# Substitutions in a minibinder against a Mesorhizobium tetratricopeptide repeat protein

The target is a tetratricopeptide repeat protein from Mesorhizobium.

Target sequence: MNHCPAPWSRLAIEYQALGRHAEAANAFRKVLELNPDLPGAQYGLGRSLAQLRELEEAAKVLSAVQDRSDPALRAKARIQLNKLKQDMNPSYIRMIPPERTSPTFAQASIASSLNPR

Starting binder sequence: MSDLDDLSLDELLRRLERVVEAYADALAGAMSPGDQREFQEKVDRRPAGQVDPDEDDADPELREAAREFRALMRALRRRRRR

The two are predicted to dock like this:
């Protein structure tokens, strides 16, 4: 069963360099199917998903990298996660309604701000 | 020009995917688990750089897959250089 996933990682990197982030994500998923415990591939997948604006899935994948013992990769994943969280800030998430804030959702957020102390 | 330079980008990438599968299989058959892990770590550390296994292996399938992989990667890089 265990094939060497490294050539798939190289392919995924080339797809990223070409801006073909969907194909890159698919290739990184292949890497993780072959060996689920490869933080570099998890990081690469998260990067590709972020470019595709799949922000929640990207955050999940990058959070898994933070659980790794490789300090350099953890730091890179944390930086990307912080960037994603800025894109997913409350105003972005509050846009779950297609337009501006809906009264119901804005009411929940406003209730938090209307209850200053 | 080489046959590879005549291929469309999509044809290059489809061919690269087939070669990648063969290369992955050949590496698994030719390299110890420890050597495979070291190779994967090199690839992970240098995603933009070229990292290939040593071609001194006697396995002719690994040597052929590695050679074709490098040729396709070179053709792809030529395509990206404007």
């Amino acid at each position: 069963m265990n094939h060497c996933p490294a050539p798939w990682s190289r392919l995924a990197i080339e797809y990223q360099a070409l801006g073909r982030h969907a194909e890159a994500a698919n290739a990184f998923r292949k890497v993780l199917e072959l060996n689920p415990d490869l933080p570099g591939a998890q990081y690469g997948l998260g990067r590709s998903l972020a470019q595709l604006r799949e922000l929640e899935e990207a955050a999940k994948v990058l959070s898994a990298v933070q659980d790794r013992s490789d300090p350099a990769l953890r730091a890179k994943a944390r930086i990307q996660l912080n960037k994603l969280k800025q894109d997913m800030n409350p105003s972005y998430i509050r846009m779950i309604p297609p337009e501006r804030t809906s009264p119901t959702f804005a009411q929940a957020s406003i209730a938090s701000s209307l209850n200053p102390r | 020009m080489s046959d590879l330079d005549d291929l469309s980008l999509d044809e290059l990438l489809r061919r690269l995917e087939r070669v990648v599968e063969a290369y992955a299989d050949a590496l698994a058959g030719a390299m110890s688990p420890g050597d495979q892990r070291e190779f994967q770590e090199k690839v992970d550390r240098r995603p933009a750089g070229q990292v290939d296994p040593d071609e001194d292996d006697a396995d002719p399938e690994l040597r052929e897959a590695a050679r074709e992989f490098r040729a396709l990667m070179r053709a792809l890089r030529r395509r990206r250089r404007r």

All structures here are computer models, and the effects on binding are predicted from them rather than measured.

## Helix 1 and its neighbours

The first trial makes Val20Ile/Tyr23Ala in the starting design, our initial parent. In binder helix 1, Val20 sits against target Pro7, Trp8 and Leu11, and Tyr23 leans on the same proline. Predicted affinity decreases, and the parent stays.

Ile20 keeps the valine's partners, but Ala23 has none and the binder shifts. Its Ala24 loses a backbone hydrogen bond to target Cys4, and both Ala24 and Leu27 come away from target Pro7. Either the extra bulk or the missing ring could be responsible.

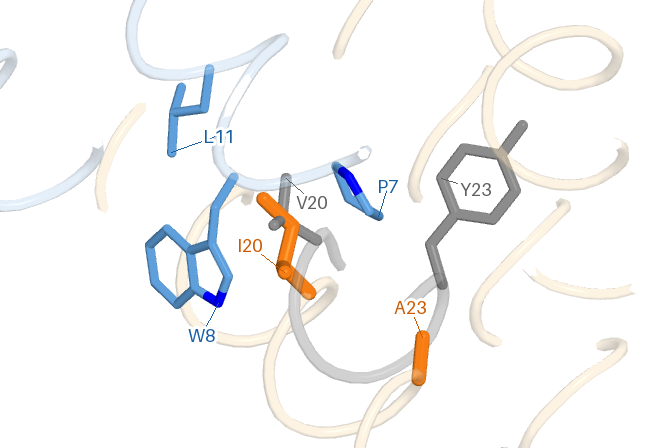
Val20Ile/Tyr23Ala beside target Pro7, Trp8 and Leu11, with old side chains in gray, new ones in orange and target residues in blue. Each close-up shows one of several predicted models, with close polar atoms joined by dashes; the discussion ignores those that don't recur across predictions.

Leu9Ala/Leu13Met lies nearer the start of the helix, where Leu9 grazes target Leu18 and Arg20, and Leu13 rests on both of these and on Tyr15. Predicted affinity is essentially unchanged, so the pair is dropped. Ala9 meets target Leu18, and Met13 trades target Arg20 for Glu14, while binder Leu76 and Arg80 leave Leu18. The packing seems to be rearranged to no net benefit.

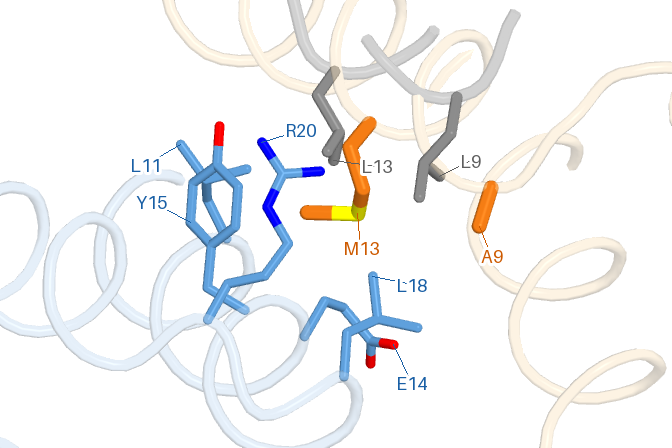
Leu9Ala/Leu13Met with target Leu11, Glu14, Tyr15, Leu18 and Arg20.

Ala28Gly/Phe69His changes an alanine that touches target His3 and a helix 3 phenylalanine that lies against target Arg10. The result is a predicted gain, and this becomes the parent.

Both new residues make only glancing contact. In the binder's loop, the Gly49 backbone gains a hydrogen bond to target Glu14, while Pro47 leaves target Ile13. Glycine may give the target's N-terminal segment room, and histidine may suit the polar surroundings of Arg10, but the trial cannot separate the two.

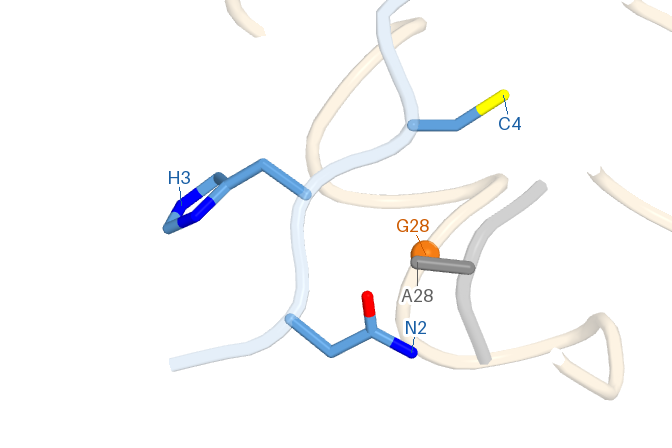
Ala28Gly beside target Asn2, His3 and Cys4.

Asp25Asn/Gly28Leu replaces that glycine, which skims target Asn2, His3 and Cys4, and an aspartate that lies against His3 and hydrogen-bonds to it. Predicted affinity is much lower, and neither substitution is kept. Both new side chains lie by target Leu34 instead. The backbone bond from binder Ala24 to target Cys4 disappears, as does the contact of binder Phe39 with target Ala6. Leucine is plausibly too large to fit beside the target's N-terminus, though the asparagine may contribute.

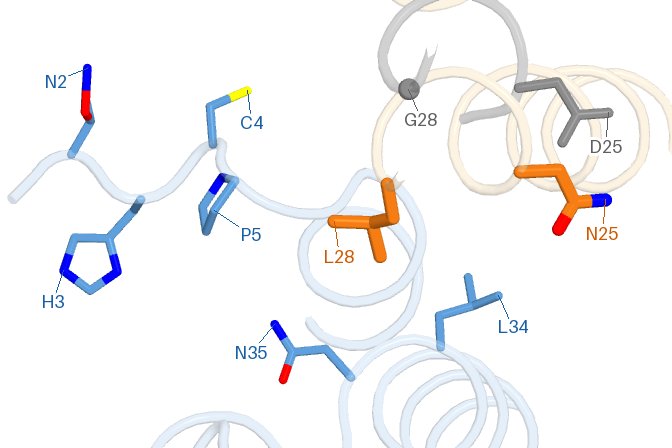
Asp25Asn/Gly28Leu with target Asn2 through Pro5, Leu34 and Asn35.

## The binder's N-terminus, loop and helix 2

Ser2Pro alters a binder residue with no lasting contact with the target. Predicted affinity holds level, and serine stays. Proline is equally uninvolved, and although target Arg10 swaps a hydrogen bond to the binder's Pro47 backbone for a salt bridge with binder Asp52, that exchange has no evident link to the substitution.

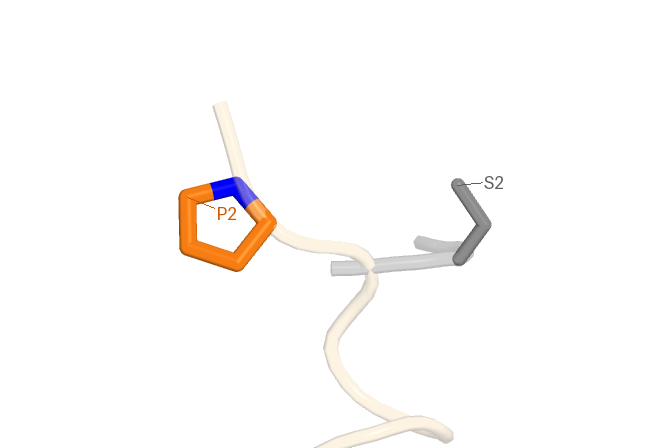
Ser2Pro, with the old binder laid onto the new pose and no target residue near enough to draw.

In the loop after helix 2, Ala48Ile enlarges a residue that brushes target Ile13, Glu14 and Ala17. This brings a predicted loss and is discarded. Isoleucine only just reaches target Arg10, and the binder's Gly49 backbone lets go of Glu14. The branched side chain probably disturbs the loop without adding useful packing.

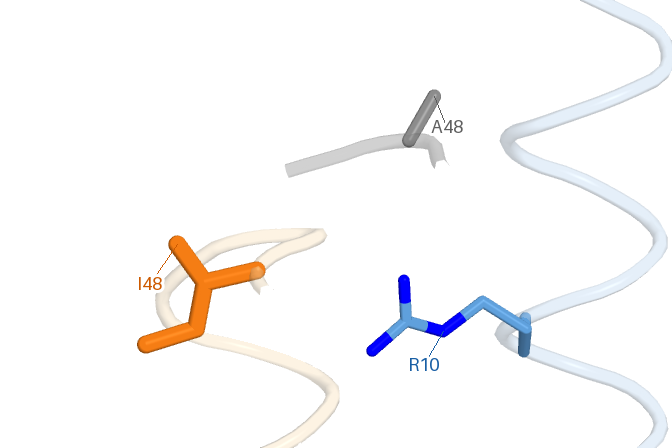
Ala48Ile near target Arg10, with the old binder laid onto the new pose.

Gln36Ala/Val43Ala trims two helix 2 residues, the first touching target Cys4 and the second target Ala6 and Arg10. Predicted affinity is lower, so the parent stands. Ala36 still reaches Cys4, but Ala43 has no stable partner, and target Ala6 loses both its packing with binder Phe39 and its backbone hydrogen bond to binder Gln40. The contacts point toward the missing valine, although neither substitution is tested alone.

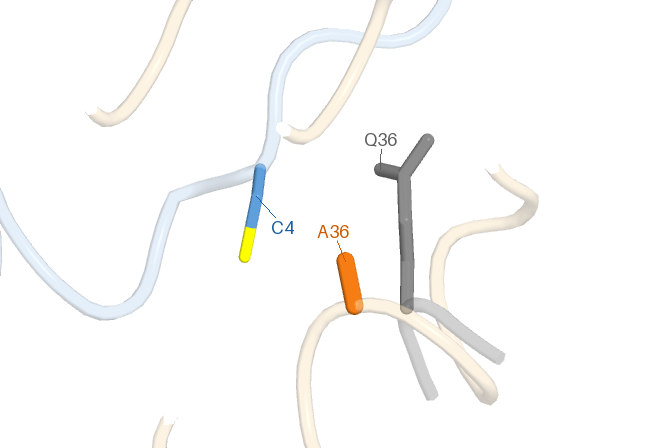
Gln36Ala beside target Cys4, with the old binder superposed on the new pose.

## Around target His3 and Glu14

Asp10Ala/Asp25Leu removes two helix 1 carboxylates, one salt-bridged to target Arg20 and the other hydrogen-bonded to target His3. There is no appreciable change in predicted affinity, and the pair is set aside. The salt bridge goes, while binder Leu25 and Ala24 both settle against His3. The substitutions may each be neutral, or they may cancel.

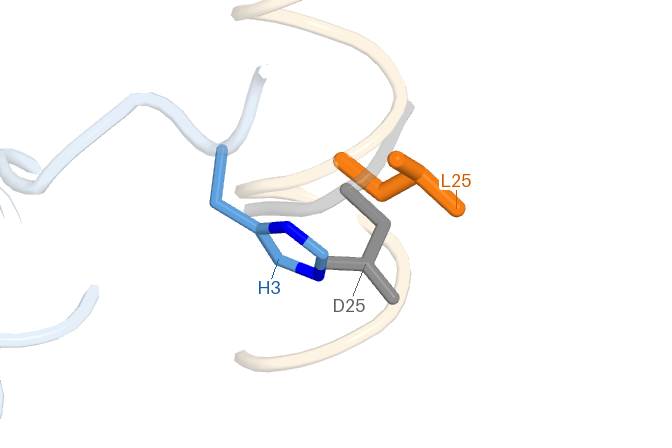
Asp25Leu beside target His3.

Asp25Ala changes only the aspartate that bonds to target His3. Predicted affinity increases, and the alanine is carried forward. It still touches His3, without the hydrogen bond, and target Arg10 switches from the binder's Pro47 backbone to its Asp52. That switch also accompanies the neutral Ser2Pro, so it is a weak explanation. More likely, alanine favors the helix and avoids the cost of partly burying a charge.

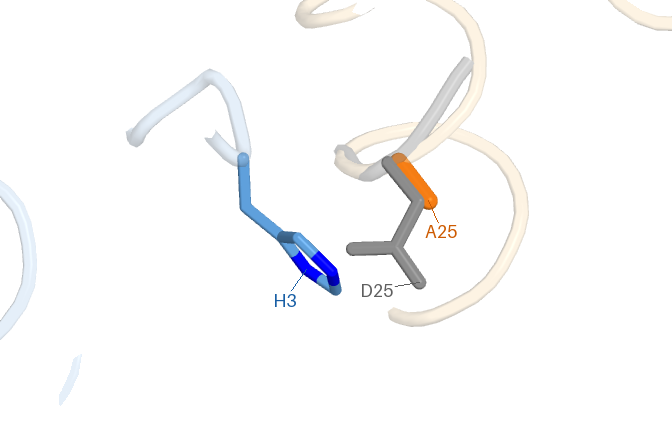
Asp25Ala beside target His3.

Pro47Asp/Leu76Asp replaces a loop proline in light contact with target Arg10 and Glu14, and a helix 3 leucine that rests on Glu14. The predicted loss is large, and the parent is retained. The variant cannot be placed reliably on the target, so there are no contacts to interpret. Repulsion from Glu14 is a reasonable guess, as is damage to the binder's own loop or helix.

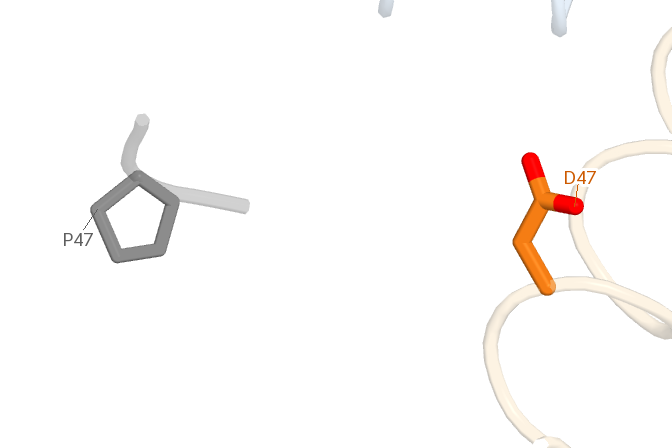
Pro47Asp, with the variant laid onto the parent's pose and no target residue near enough to draw.

Gly28Asp adds a side chain where the binder passes close to target Asn2, His3 and Cys4. Predicted affinity decreases, so glycine remains. The aspartate presses against His3, and farther off binder Met73 loses touch with target Arg10. Together with the alanine and leucine variants, this suggests that position 28 is best left small.

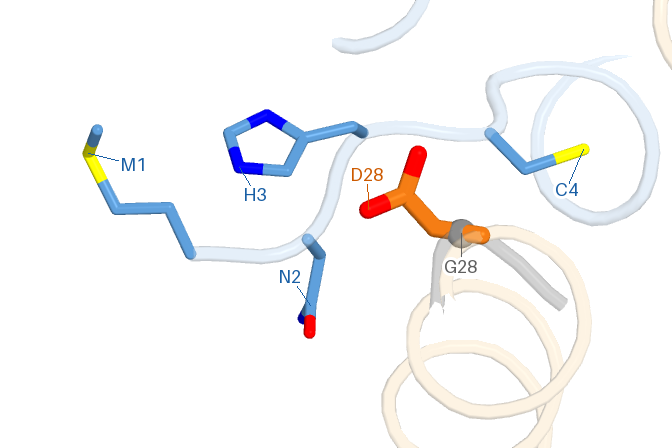
Gly28Asp with target Met1, Asn2, His3 and Cys4.

## The contact faces of helices 1 and 2

Asp44Met/Ala48Tyr changes two lightly engaged binder residues, Asp44 at the edge of target Ser9 and Ala48 near target Ile13, Glu14 and Ala17. Predicted affinity is higher, making this the new parent.

Met44 reaches target Ile13, Phe28 and Gly40, a nonpolar patch that suits a flexible hydrophobic chain better than a carboxylate. Tyr48 lies against target Glu14. Binder Pro47 also returns to Ile13, and binder Arg37 forms a salt bridge and a hydrogen bond with target Asp37, although the bond from the binder's Gly49 is lost. Added burial probably explains the gain, with the share of each substitution unknown.

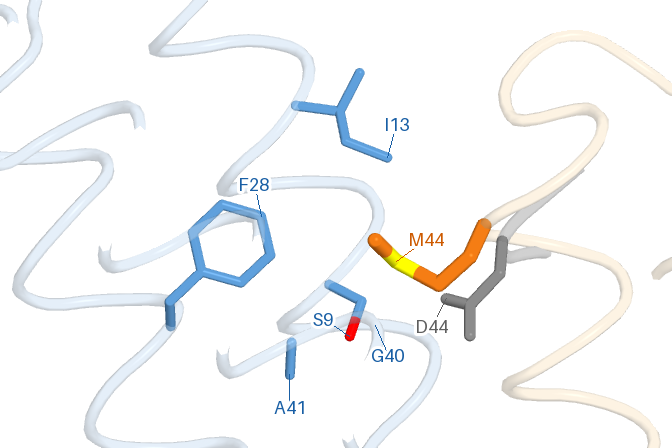
Asp44Met among target Ser9, Ile13, Phe28, Gly40 and Ala41.

Val20Ala shortens the helix 1 residue seated on target Pro7, Trp8 and Leu11. Predicted affinity decreases sharply, and valine is kept. Alanine no longer reaches Leu11, binder Ala24 loses its hold on target Cys4 and Pro7, and binder Ala25 leaves target His3. Valine appears to fill this hydrophobic site in a way that also positions the next helical turn.

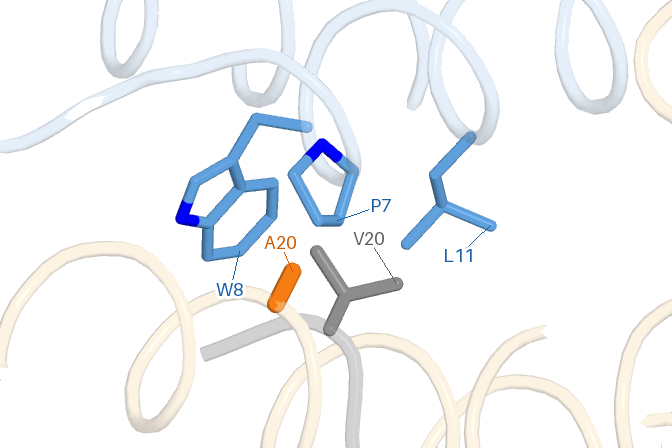
Val20Ala against target Pro7, Trp8 and Leu11.

Leu13Met/Gly29Arg involves the leucine on target Tyr15, Leu18 and Arg20, and a glycine just within reach of target Asn2. Predicted affinity stays about the same, as the parent does not clearly outdo the variant, and neither substitution is adopted. Met13 keeps Tyr15 and Leu18, while Arg29 remains marginal. Position 13 again seems to accept either hydrophobic side chain.

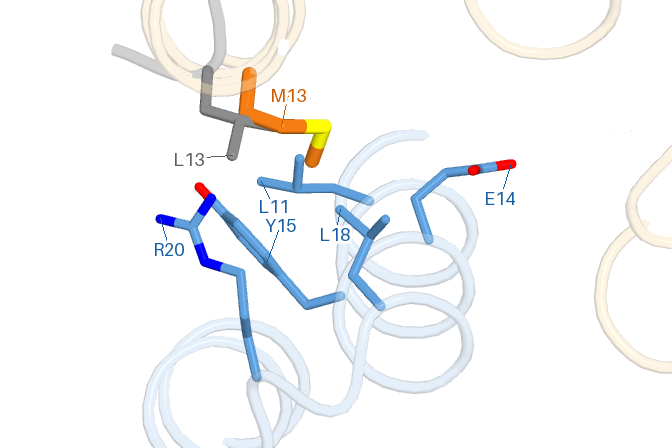
Leu13Met with target Leu11, Glu14, Tyr15, Leu18 and Arg20.

Leu27Trp/Arg37Glu replaces a leucine covering target Cys4 and Pro7, and the arginine that pairs with target Asp37 and leans on Leu38. A predicted loss follows, leaving the parent in place. Trp27 holds Cys4 but not Pro7, and Glu37 merely grazes target Asn35. Other variants lose the salt bridge with little effect, so uncovering Pro7 or bringing a like charge toward Asp37 is the likelier cause.

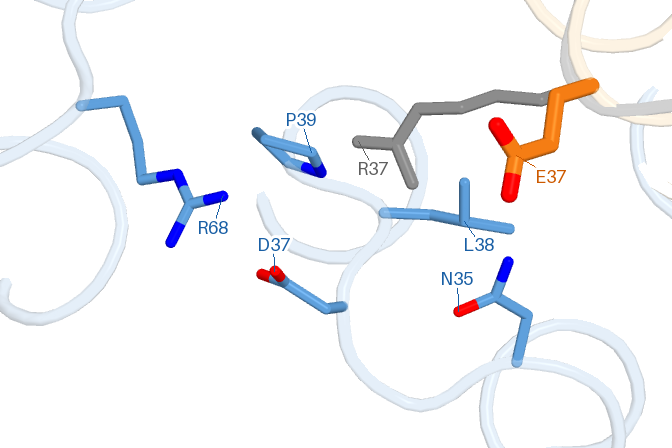
Arg37Glu near target Asn35, Asp37, Leu38, Pro39 and Arg68.

Ala24Ser adds a hydroxyl to the residue that touches target Pro7 and bonds, backbone to backbone, with target Cys4. Predicted affinity hardly moves, and alanine stays. Serine preserves that bond and adds another to the Cys4 backbone, but gives up the Pro7 packing, apparently an even trade.

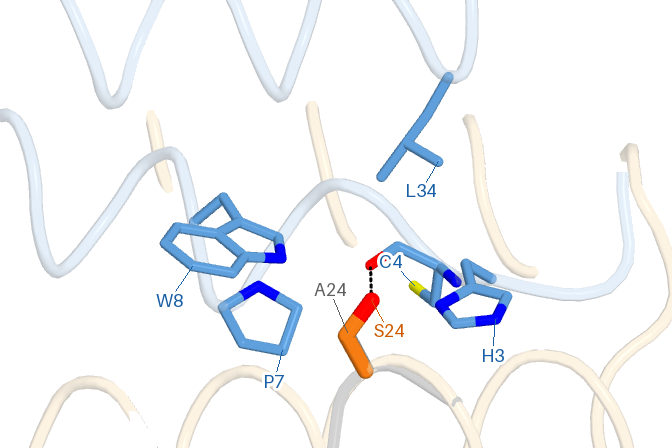
Ala24Ser with target His3, Cys4, Pro7, Trp8 and Leu34.

Val20Arg/Met44Leu alters the valine on target Pro7, Trp8 and Leu11 together with the methionine on target Ile13, Phe28 and Gly40. Predicted affinity is far lower, and the variant is rejected. No trustworthy arrangement of the complex emerges. A long, charged side chain in the valine's hydrophobic site is the main suspect, so the trial says little about leucine at position 44.

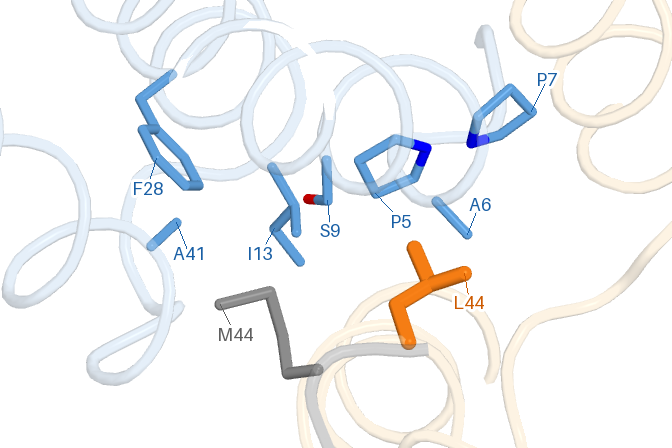
Met44Leu laid onto the parent's pose, with target residues including Ser9, Ile13, Phe28 and Ala41.

Ala24Ser/Phe39Tyr puts hydroxyls on the alanine beside target Cys4 and Pro7 and on the helix 2 ring resting on target Ala6. Predicted affinity is comparable to that of the parent, which is retained. Serine repeats its extra bond to Cys4, and tyrosine sits on Ala6 as phenylalanine does, suggesting that either ring serves.

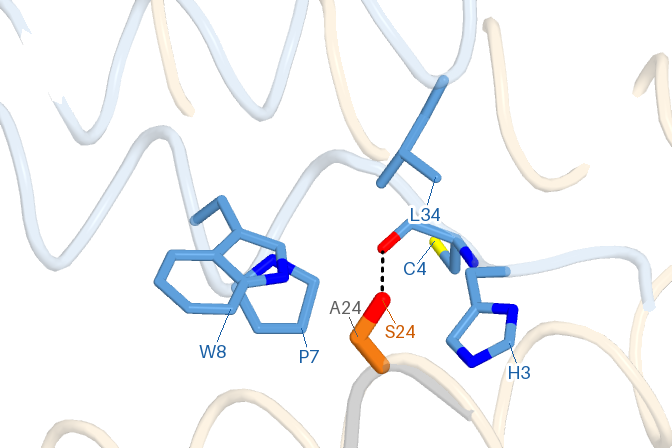
Ala24Ser from the paired substitution, with target His3, Cys4, Pro7, Trp8 and Leu34.

Glu41Arg reverses the charge of a helix 2 residue that has no persistent target partner. There is neither a clear predicted gain nor a loss, and glutamate stays. Arg41 finds no partner either. Binder Arg37 loses its bonds to target Asp37, which suggests that they contribute little.

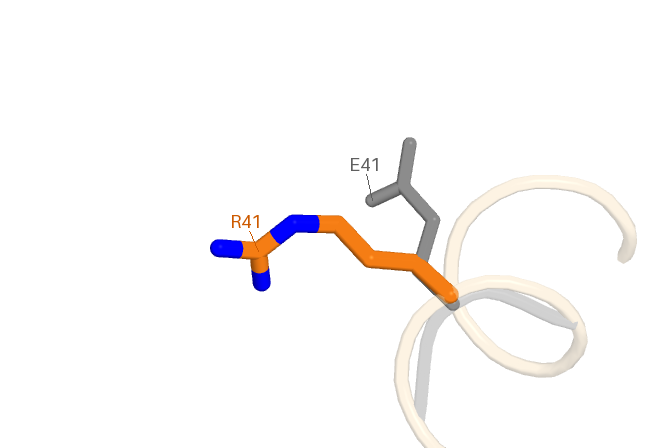
Glu41Arg, with no target residue close enough to draw.

## The whole interface

The best design carries Asp25Ala/Ala28Gly/Asp44Met/Ala48Tyr/Phe69His. Its predicted affinity is much higher than that of the starting design, and its interface is modelled with confidence.

Final binder sequence: MSDLDDLSLDELLRRLERVVEAYAAALGGAMSPGDQREFQEKVMRRPYGQVDPDEDDADPELREAAREHRALMRALRRRRRR

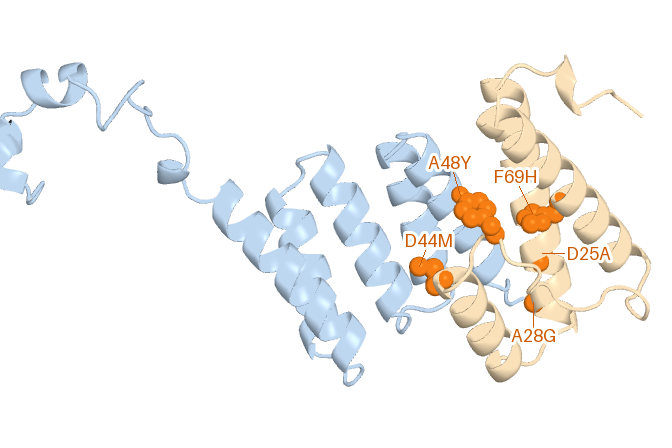
The final complex, with the target in pale blue, the binder in pale orange and side chains that differ from the start as orange spheres.

The predictions favor a closely fitted helix 1, with valine at position 20 on target Pro7, Trp8 and Leu11. Binder Tyr23 and Leu27 cover Pro7, alanine or serine at 24 keeps the backbone bond to target Cys4, and leucine or methionine at 13 meets target Tyr15 and Leu18. Beside target His3, small uncharged residues do best: alanine at 25 and glycine at 28.

Along helix 2 and the loop, the favored binder has an aromatic ring at 39, Gln40 hydrogen-bonding to target Ala6 and Ser9, valine at 43, and methionine at 44 on the target's Ile13 and Phe28, accompanied by tyrosine at 48. Helix 3 surrounds target Glu14 with Met73, Leu76, Arg77 and Arg80.

The predictions argue against shrinking binder Val20, placing aspartate at 28 or putting isoleucine at 48. On the less certain evidence of paired substitutions, they also disfavor bulk or charge at 20, a large residue at 28, and new acidic side chains facing target Glu14 or Asp37.